Scientist: What surface of the target does this binder cover?

Colleague: The target is shikimate kinase from Latilactobacillus, and the nanobody covers a mostly helical patch of mixed polar and hydrophobic side chains. Every structure and binding effect here is a model's presumably reasonable estimate, and none is measured.

Scientist: The target sequence is: MQLILIGFMGSGKTTIARKVAHHFKSEWIDLDKYIMREQQMTINEIFAIKGQSAFRQMEFEALAKLVQEDVVIATGGGVVDDAQTRYLLEQSGIPIFYLNGSYEAHWRRVSRNDRRPLVNQLGHDGLRELYHERRPKYYRLADYTIFFQHKTPNMMLTEIEGQLPRIQKKLAKRHA

The starting nanobody, our first baseline, numbered sequentially along its chain, is: EVQLVESGGGLVQAGGSLRLSCVASGINSNFKLAAWYRQPPGNERDWVATIIGSRTAYADSVKGRFTVSRDNAKNTLYLQMNSLEPEDTATYYCWDQYNKIWGQGTLVTVSS

A model of the two together, with the target as the first chain:
Amino acid sequence: MQLILIGFMGSGKTTIARKVAHHFKSEWIDLDKYIMREQQMTINEIFAIKGQSAFRQMEFEALAKLVQEDVVIATGGGVVDDAQTRYLLEQSGIPIFYLNGSYEAHWRRVSRNDRRPLVNQLGHDGLRELYHERRPKYYRLADYTIFFQHKTPNMMLTEIEGQLPRIQKKLAKRHA
Amino acid sequence: EVQLVESGGGLVQAGGSLRLSCVASGINSNFKLAAWYRQPPGNERDWVATIIGSRTAYADSVKGRFTVSRDNAKNTLYLQMNSLEPEDTATYYCWDQYNKIWGQGTLVTVSS
Repeated sequence: MQLILIGFMGSGKTTIARKVAHHFKSEWIDLDKYIMREQQMTINEIFAIKGQSAFRQMEFEALAKLVQEDVVIATGGGVVDDAQTRYLLEQSGIPIFYLNGSYEAHWRRVSRNDRRPLVNQLGHDGLRELYHERRPKYYRLADYTIFFQHKTPNMMLTEIEGQLPRIQKKLAKRHA
Repeated sequence: EVQLVESGGGLVQAGGSLRLSCVASGINSNFKLAAWYRQPPGNERDWVATIIGSRTAYADSVKGRFTVSRDNAKNTLYLQMNSLEPEDTATYYCWDQYNKIWGQGTLVTVSS
């Protein structure tokens, strides 16, 4: 199956992608891990050596391949910052789900992980500003928004499964 | 029904060039989001290139040597292949993402 998850860091995109893929007997990919494997570099190394714009181009190129594949994609939080990547996702005909929570809910999840250098680099106030900057871009891109607060992964899967037929019909009409 | 037919494959020496064509018949033949794939003998089908709107993306192994394009008036997707190498030997397929269809394939053989 083809399905795309978007959302700010700490939204659980990878966990939900794996659960959706298992339920529908499909493959799944974490986009950040895919890029790191292809480049043989961490995200932090890519930013330091090649720059952020090079990483955004790598995201676009990886997605230009992966939207052709029978796979569930968990995207990186920054895919919505690039206009050509937004256009690619809009034109893909693939259902896009936004995993959303309050900034505080996202912060609690990311602050537990001391291994996130970007969290340390931006700090609490910097991440809050980035969250608010990105939130309207996720909302506009998504076919459906799931609020993850007070939901189990199984409840979120059930919500995704329930919305898919309506979204798939809407996407088919848009390209007719 | 939409059908895709590839052509332009053949035998070529290393360093040579070929241009593949993929002609679509039926509705929605603009190739707005489409791709080329290739299947080397005895191997899995590999992604080669994508075209979306005015934008293109390429596998690292073909960057700088291959160019994907389209002609909407002719309902045709193209793959220009330059500086061909023996490792480029494969059956080449076009793929239409919206219609979820493959072409029949065209064989490219690159001799050393």

What happens with Tyr98 to Ser, in the binder's CDR3?

Colleague: Predicted affinity decreases sharply. Tyr98 rests against target His175, and with serine the model finds no reliable binding position. Serine is probably too small to replace the ring.

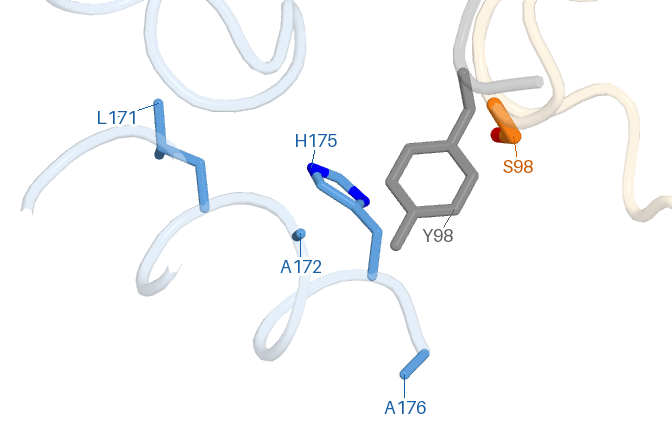
Tyr98 to Ser overlaid on the baseline pose near His175, with the old side chain gray, the new one orange and target residues blue. Dashes in these pictures mark polar contacts in a single prediction; the description keeps to bonds found in a majority of the models.

Scientist: And Ala57 to Tyr, in CDR2?

Colleague: That mutant comes out far behind in the prediction. Ala57 lies against target Glu61, where a bulky ring may not fit, and the docking becomes uncertain.

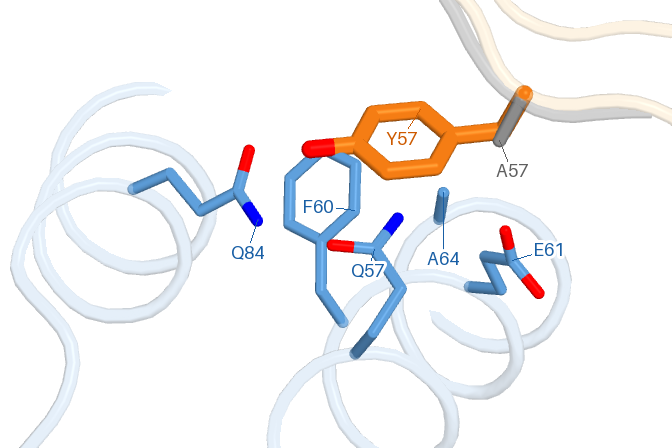
Ala57 to Tyr overlaid on the baseline pose, with target Phe60, Glu61 and Ala64.

Scientist: What about its neighbor, Thr56 to Ile?

Colleague: Predicted affinity falls steeply. Thr56 only grazes target Phe60, so the contacts don't explain why the mutant has no dependable placement.

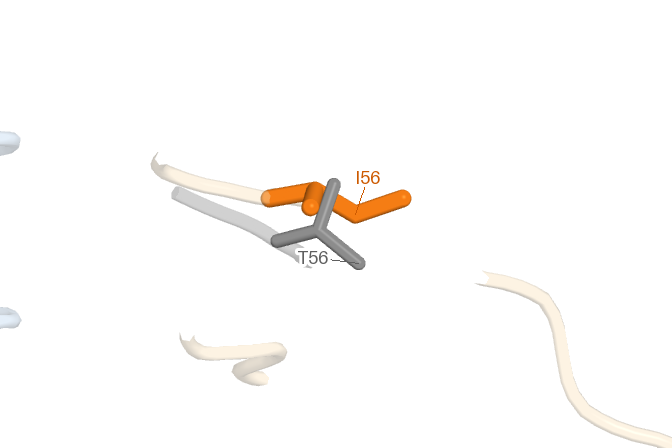
Thr56 to Ile, with no target residue near enough to draw.

Scientist: How does Trp95 to Val, in CDR3, fare?

Colleague: It trails by a wide predicted margin. Trp95 both presses against target Gln68 and hydrogen-bonds to it. Valine has neither the broad ring nor a side-chain donor, which may be why no convincing complex emerges.

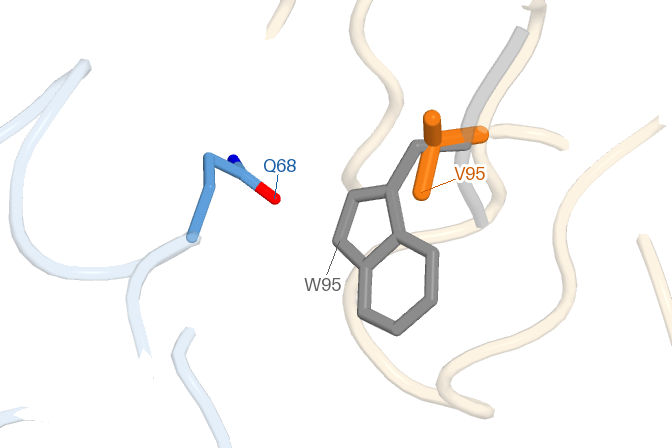
Trp95 to Val overlaid on the baseline pose, with target Gln68.

Scientist: And Tyr98 to Thr?

Colleague: Predicted affinity decreases greatly, and the binding position is unresolved. Threonine, like serine, keeps a hydroxyl but lacks the ring, suggesting that target His175 favors an aromatic partner.

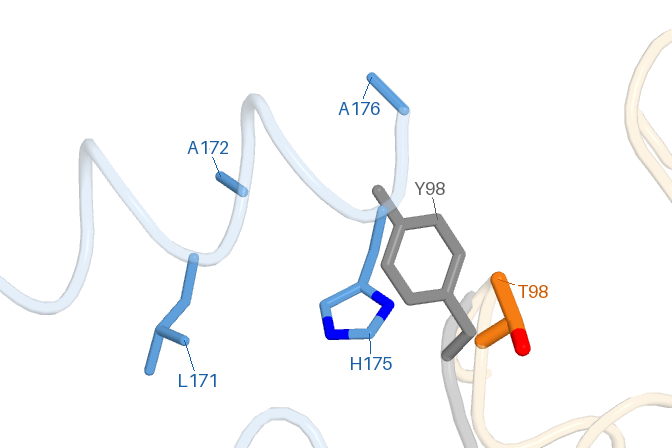
Tyr98 to Thr, with target Ala172 and His175.

Scientist: What does Ala35 to Gln do in CDR1?

Colleague: It puts the design far behind in the prediction. Ala35 touches target Gln68, as do binder Tyr37 and Trp95. A longer side chain plausibly crowds that cluster, though the modelled arrangement is too uncertain to tell.

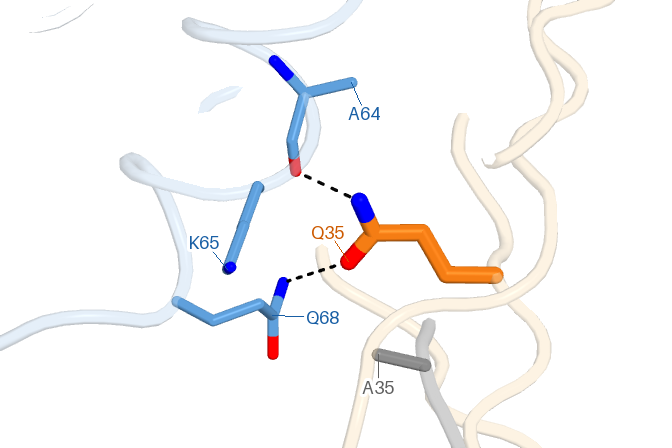
Ala35 to Gln, with target Ala64, Lys65 and Gln68.

Scientist: How about Ala57 to Ile?

Colleague: The predicted loss is large, with no trustworthy docking. Taken with the tyrosine result, this suggests little spare room beside target Glu61.

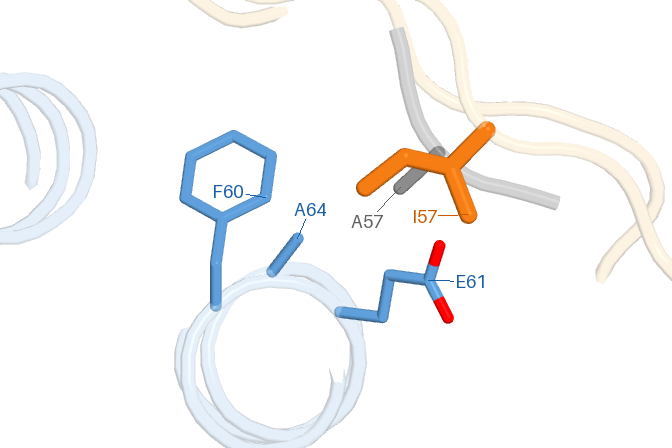
Ala57 to Ile, with target Phe60, Glu61 and Ala64.

Scientist: And Lys32 to Leu, in CDR1?

Colleague: Predicted affinity drops heavily. Lys32 merely brushes target Tyr87 and Gln91, too little to explain why the model cannot place the mutant reliably.

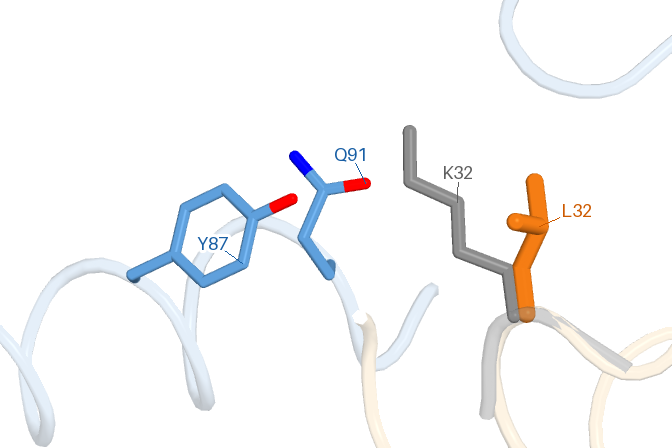
Lys32 to Leu overlaid on the baseline pose, with target Tyr87 and Gln91.

Scientist: What about Leu33 to Gln, next door?

Colleague: It comes out far behind in the prediction. Leu33 nestles among target Gln68, Leu88 and Ser92, while the mutant has no well-defined binding position. A polar amide may be costly to shield from water there.

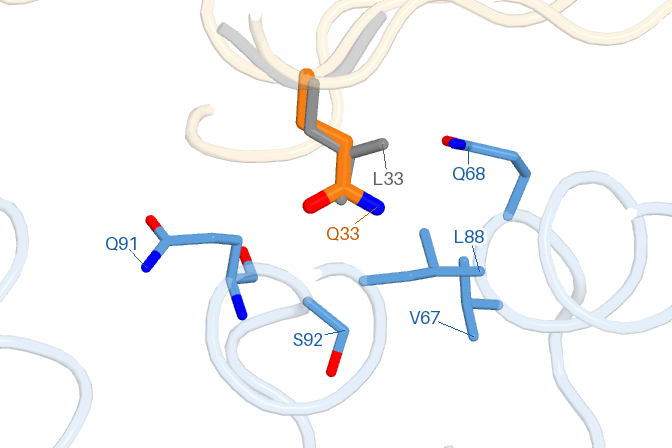
Leu33 to Gln overlaid on the baseline pose, with target Gln68, Leu88 and Ser92.

Scientist: What of Gln97 to Lys together with Tyr98 to Trp, in CDR3?

Colleague: Predicted affinity increases, and this mutant becomes the baseline. Lys97 retains the hydrogen bond to target Gln2 and the contact with Gln68, but trades a backbone hydrogen bond at Val67 for one at Ser92. Trp98 keeps a ring against target His175. Meanwhile, binder Leu33 loses Gln68 and binder Lys100 loses its bond to Gln2. Lysine's reach or the larger ring could help, but the pairing prevents crediting either alone.

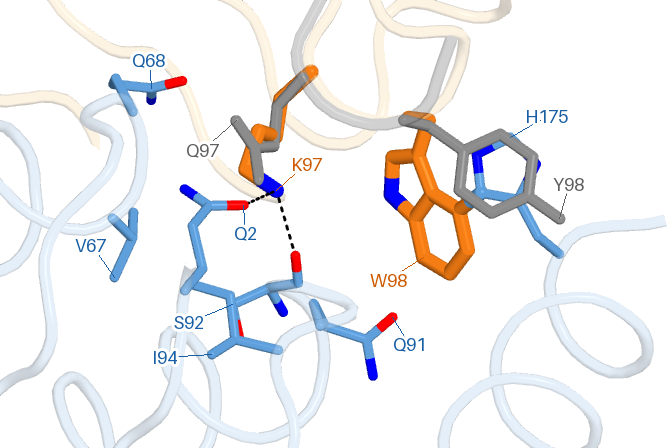
Gln97 to Lys and Tyr98 to Trp, with target Gln2, Gln68, Ser92 and His175.

Scientist: And Gly53 to Arg with Ala57 to Ser, in CDR2?

Colleague: The pair falls far behind the new baseline in the prediction. Gly53 skims target Tyr87 and Ala57 meets Glu61, but the mutant's placement is doubtful. Arginine might strain the loop, or serine might suit its site poorly; the effects can't be separated.

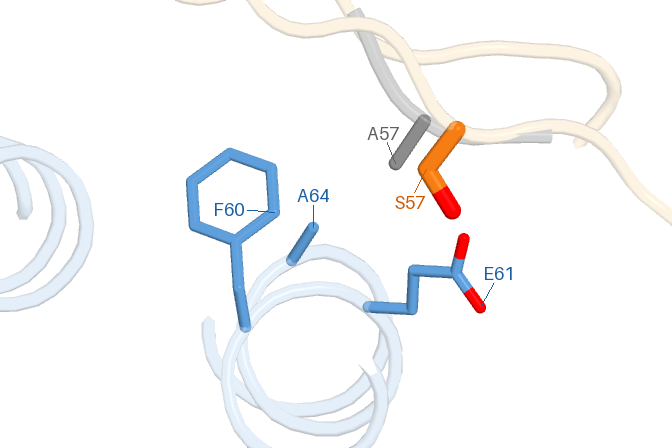
Ala57 to Ser, with target Phe60, Glu61 and Ala64.

Scientist: What happens with Lys97 to Thr?

Colleague: Predicted affinity decreases sharply. Threonine stays against target Gln68 and hydrogen-bonds to it, but gives up lysine's bonds to Gln2 and the Ser92 backbone. Binder Lys100 regains Gln2, evidently without compensating. Position 97 seems to need a longer polar side chain.

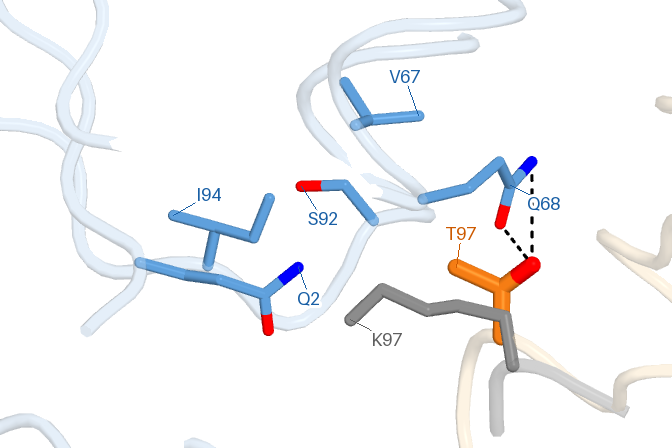
Lys97 to Thr, with target Gln2, Gln68 and Ser92.

Scientist: And Leu33 to Pro?

Colleague: The prediction is about level, so leucine stays. Leu33 leans on target Ser92, whereas proline only brushes Ser92 and Gln68. Other contacts shift: binder Trp47 gains Ala64, Ile52 swaps Tyr87 for Ser92, Arg55 gains Tyr87, and Tyr37 loses Gln68. Given the glutamine result, nonpolar character may matter more here than exact shape.

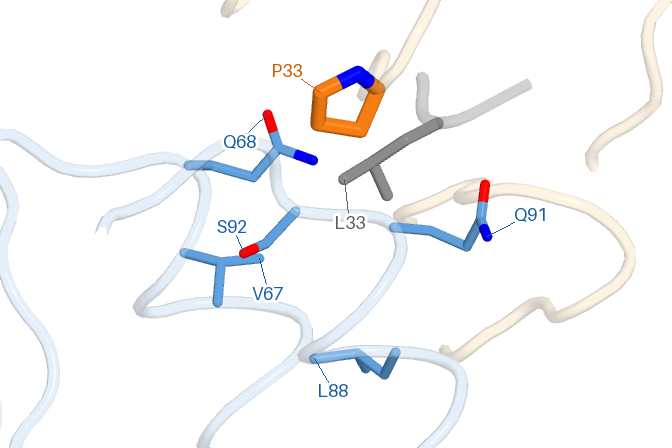
Leu33 to Pro, with target Gln68, Leu88 and Ser92.

Scientist: How about Arg55 to Asn in CDR2, with Asn99 to Thr in CDR3?

Colleague: Predicted affinity is essentially unchanged, and neither mutation is kept. Arg55 in this baseline touches target Gln84, and asparagine touches Phe60 as well, while binder Ala35 loses Gln68. Neither residue at 99 makes lasting contact with the target. Arginine's charge appears dispensable, at least in this pairing.

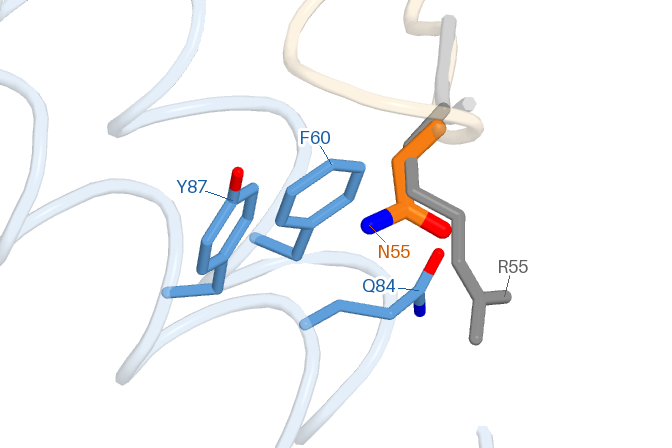
Arg55 to Asn, with target Phe60, Gln84 and Tyr87.

Scientist: And Arg55 to Leu?

Colleague: It comes out ahead in the prediction and joins the baseline. Leucine keeps target Gln84 and adds Phe60. Asparagine reaches both too, so the advantage probably lies in setting a hydrophobic side chain against the phenyl ring. Binder Trp47 also gains target Ala64, although binder Asp60 now sits near the similarly negative target Glu61.

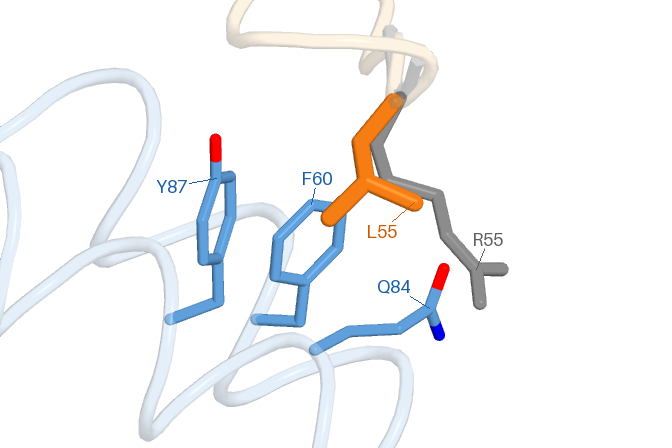
Arg55 to Leu, with target Phe60, Gln84 and Tyr87.

Scientist: What does Ile52 to Val do, also in CDR2?

Colleague: Predicted affinity increases, so valine is carried forward. Both residues sit against target Tyr87, Leu88 and Gln91, so the contacts don't explain the gain. Being one carbon smaller may let valine fit more comfortably.

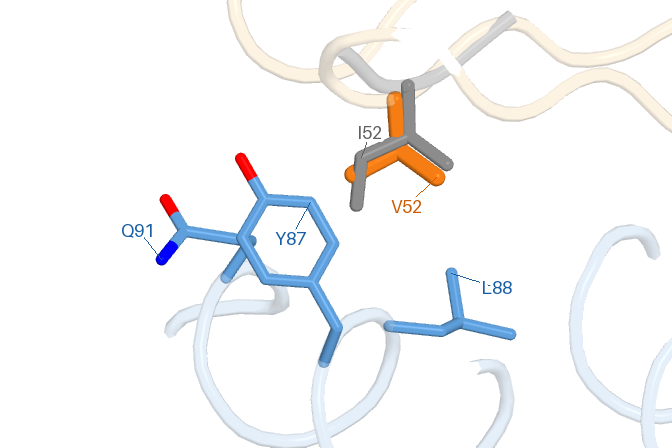
Ile52 to Val, with target Tyr87, Leu88 and Gln91.

Scientist: And Trp98 to Tyr?

Colleague: The two are roughly tied in the prediction, and tryptophan remains. In this baseline, Trp98 lies along target Gln91, Ser92, Gly93 and His175 and hydrogen-bonds to the Gln91 backbone. Tyrosine keeps that bond and the Gln91 and His175 contacts, loses Ser92 and Gly93, and adds a hydrogen bond to His175. Either ring seems to serve.

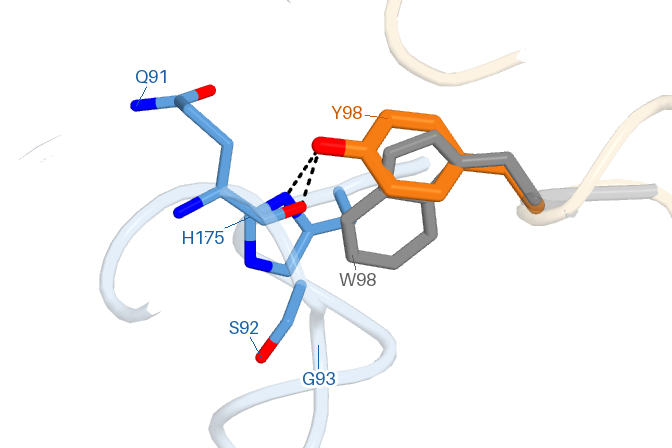
Trp98 to Tyr, with target Gln91, Ser92, Gly93 and His175.

Scientist: Which design is best overall?

Colleague: The one combining Ile52 to Val, Arg55 to Leu, Gln97 to Lys and Tyr98 to Trp. It comes out far ahead of the start in the prediction, with a confidently modelled interface.

Its sequence is: EVQLVESGGGLVQAGGSLRLSCVASGINSNFKLAAWYRQPPGNERDWVATIVGSLTAYADSVKGRFTVSRDNAKNTLYLQMNSLEPEDTATYYCWDKWNKIWGQGTLVTVSS

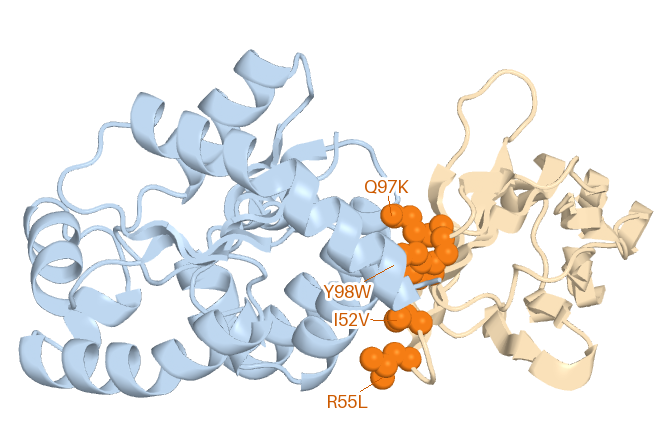
The whole final complex, with the target pale blue, the binder pale orange and side chains that differ from the start as orange spheres.

Scientist: So what does this target want from a binder?

Colleague: The predictions favor Trp95 against target Gln68, a long hydrogen-bond donor such as Lys97 reaching target Gln2 and the Ser92 backbone, and an aromatic residue at 98 beside target His175. In CDR2 they favor compact hydrophobic side chains: Val52 over target Tyr87 and Leu88, and Leu55 against target Phe60. Binder Thr50, hydrogen-bonded to target Gln68 and the Ala64 backbone, and binder Lys63, in a salt bridge with target Glu61, also support the modelled interface, though neither is varied.

On the binder, the predictions argue against bulk at 35 and 57, a polar amide at 33, and short side chains at 95, 97 and 98. They also favor keeping Lys32 and Thr56, whose replacements are costly even though both hardly meet the target.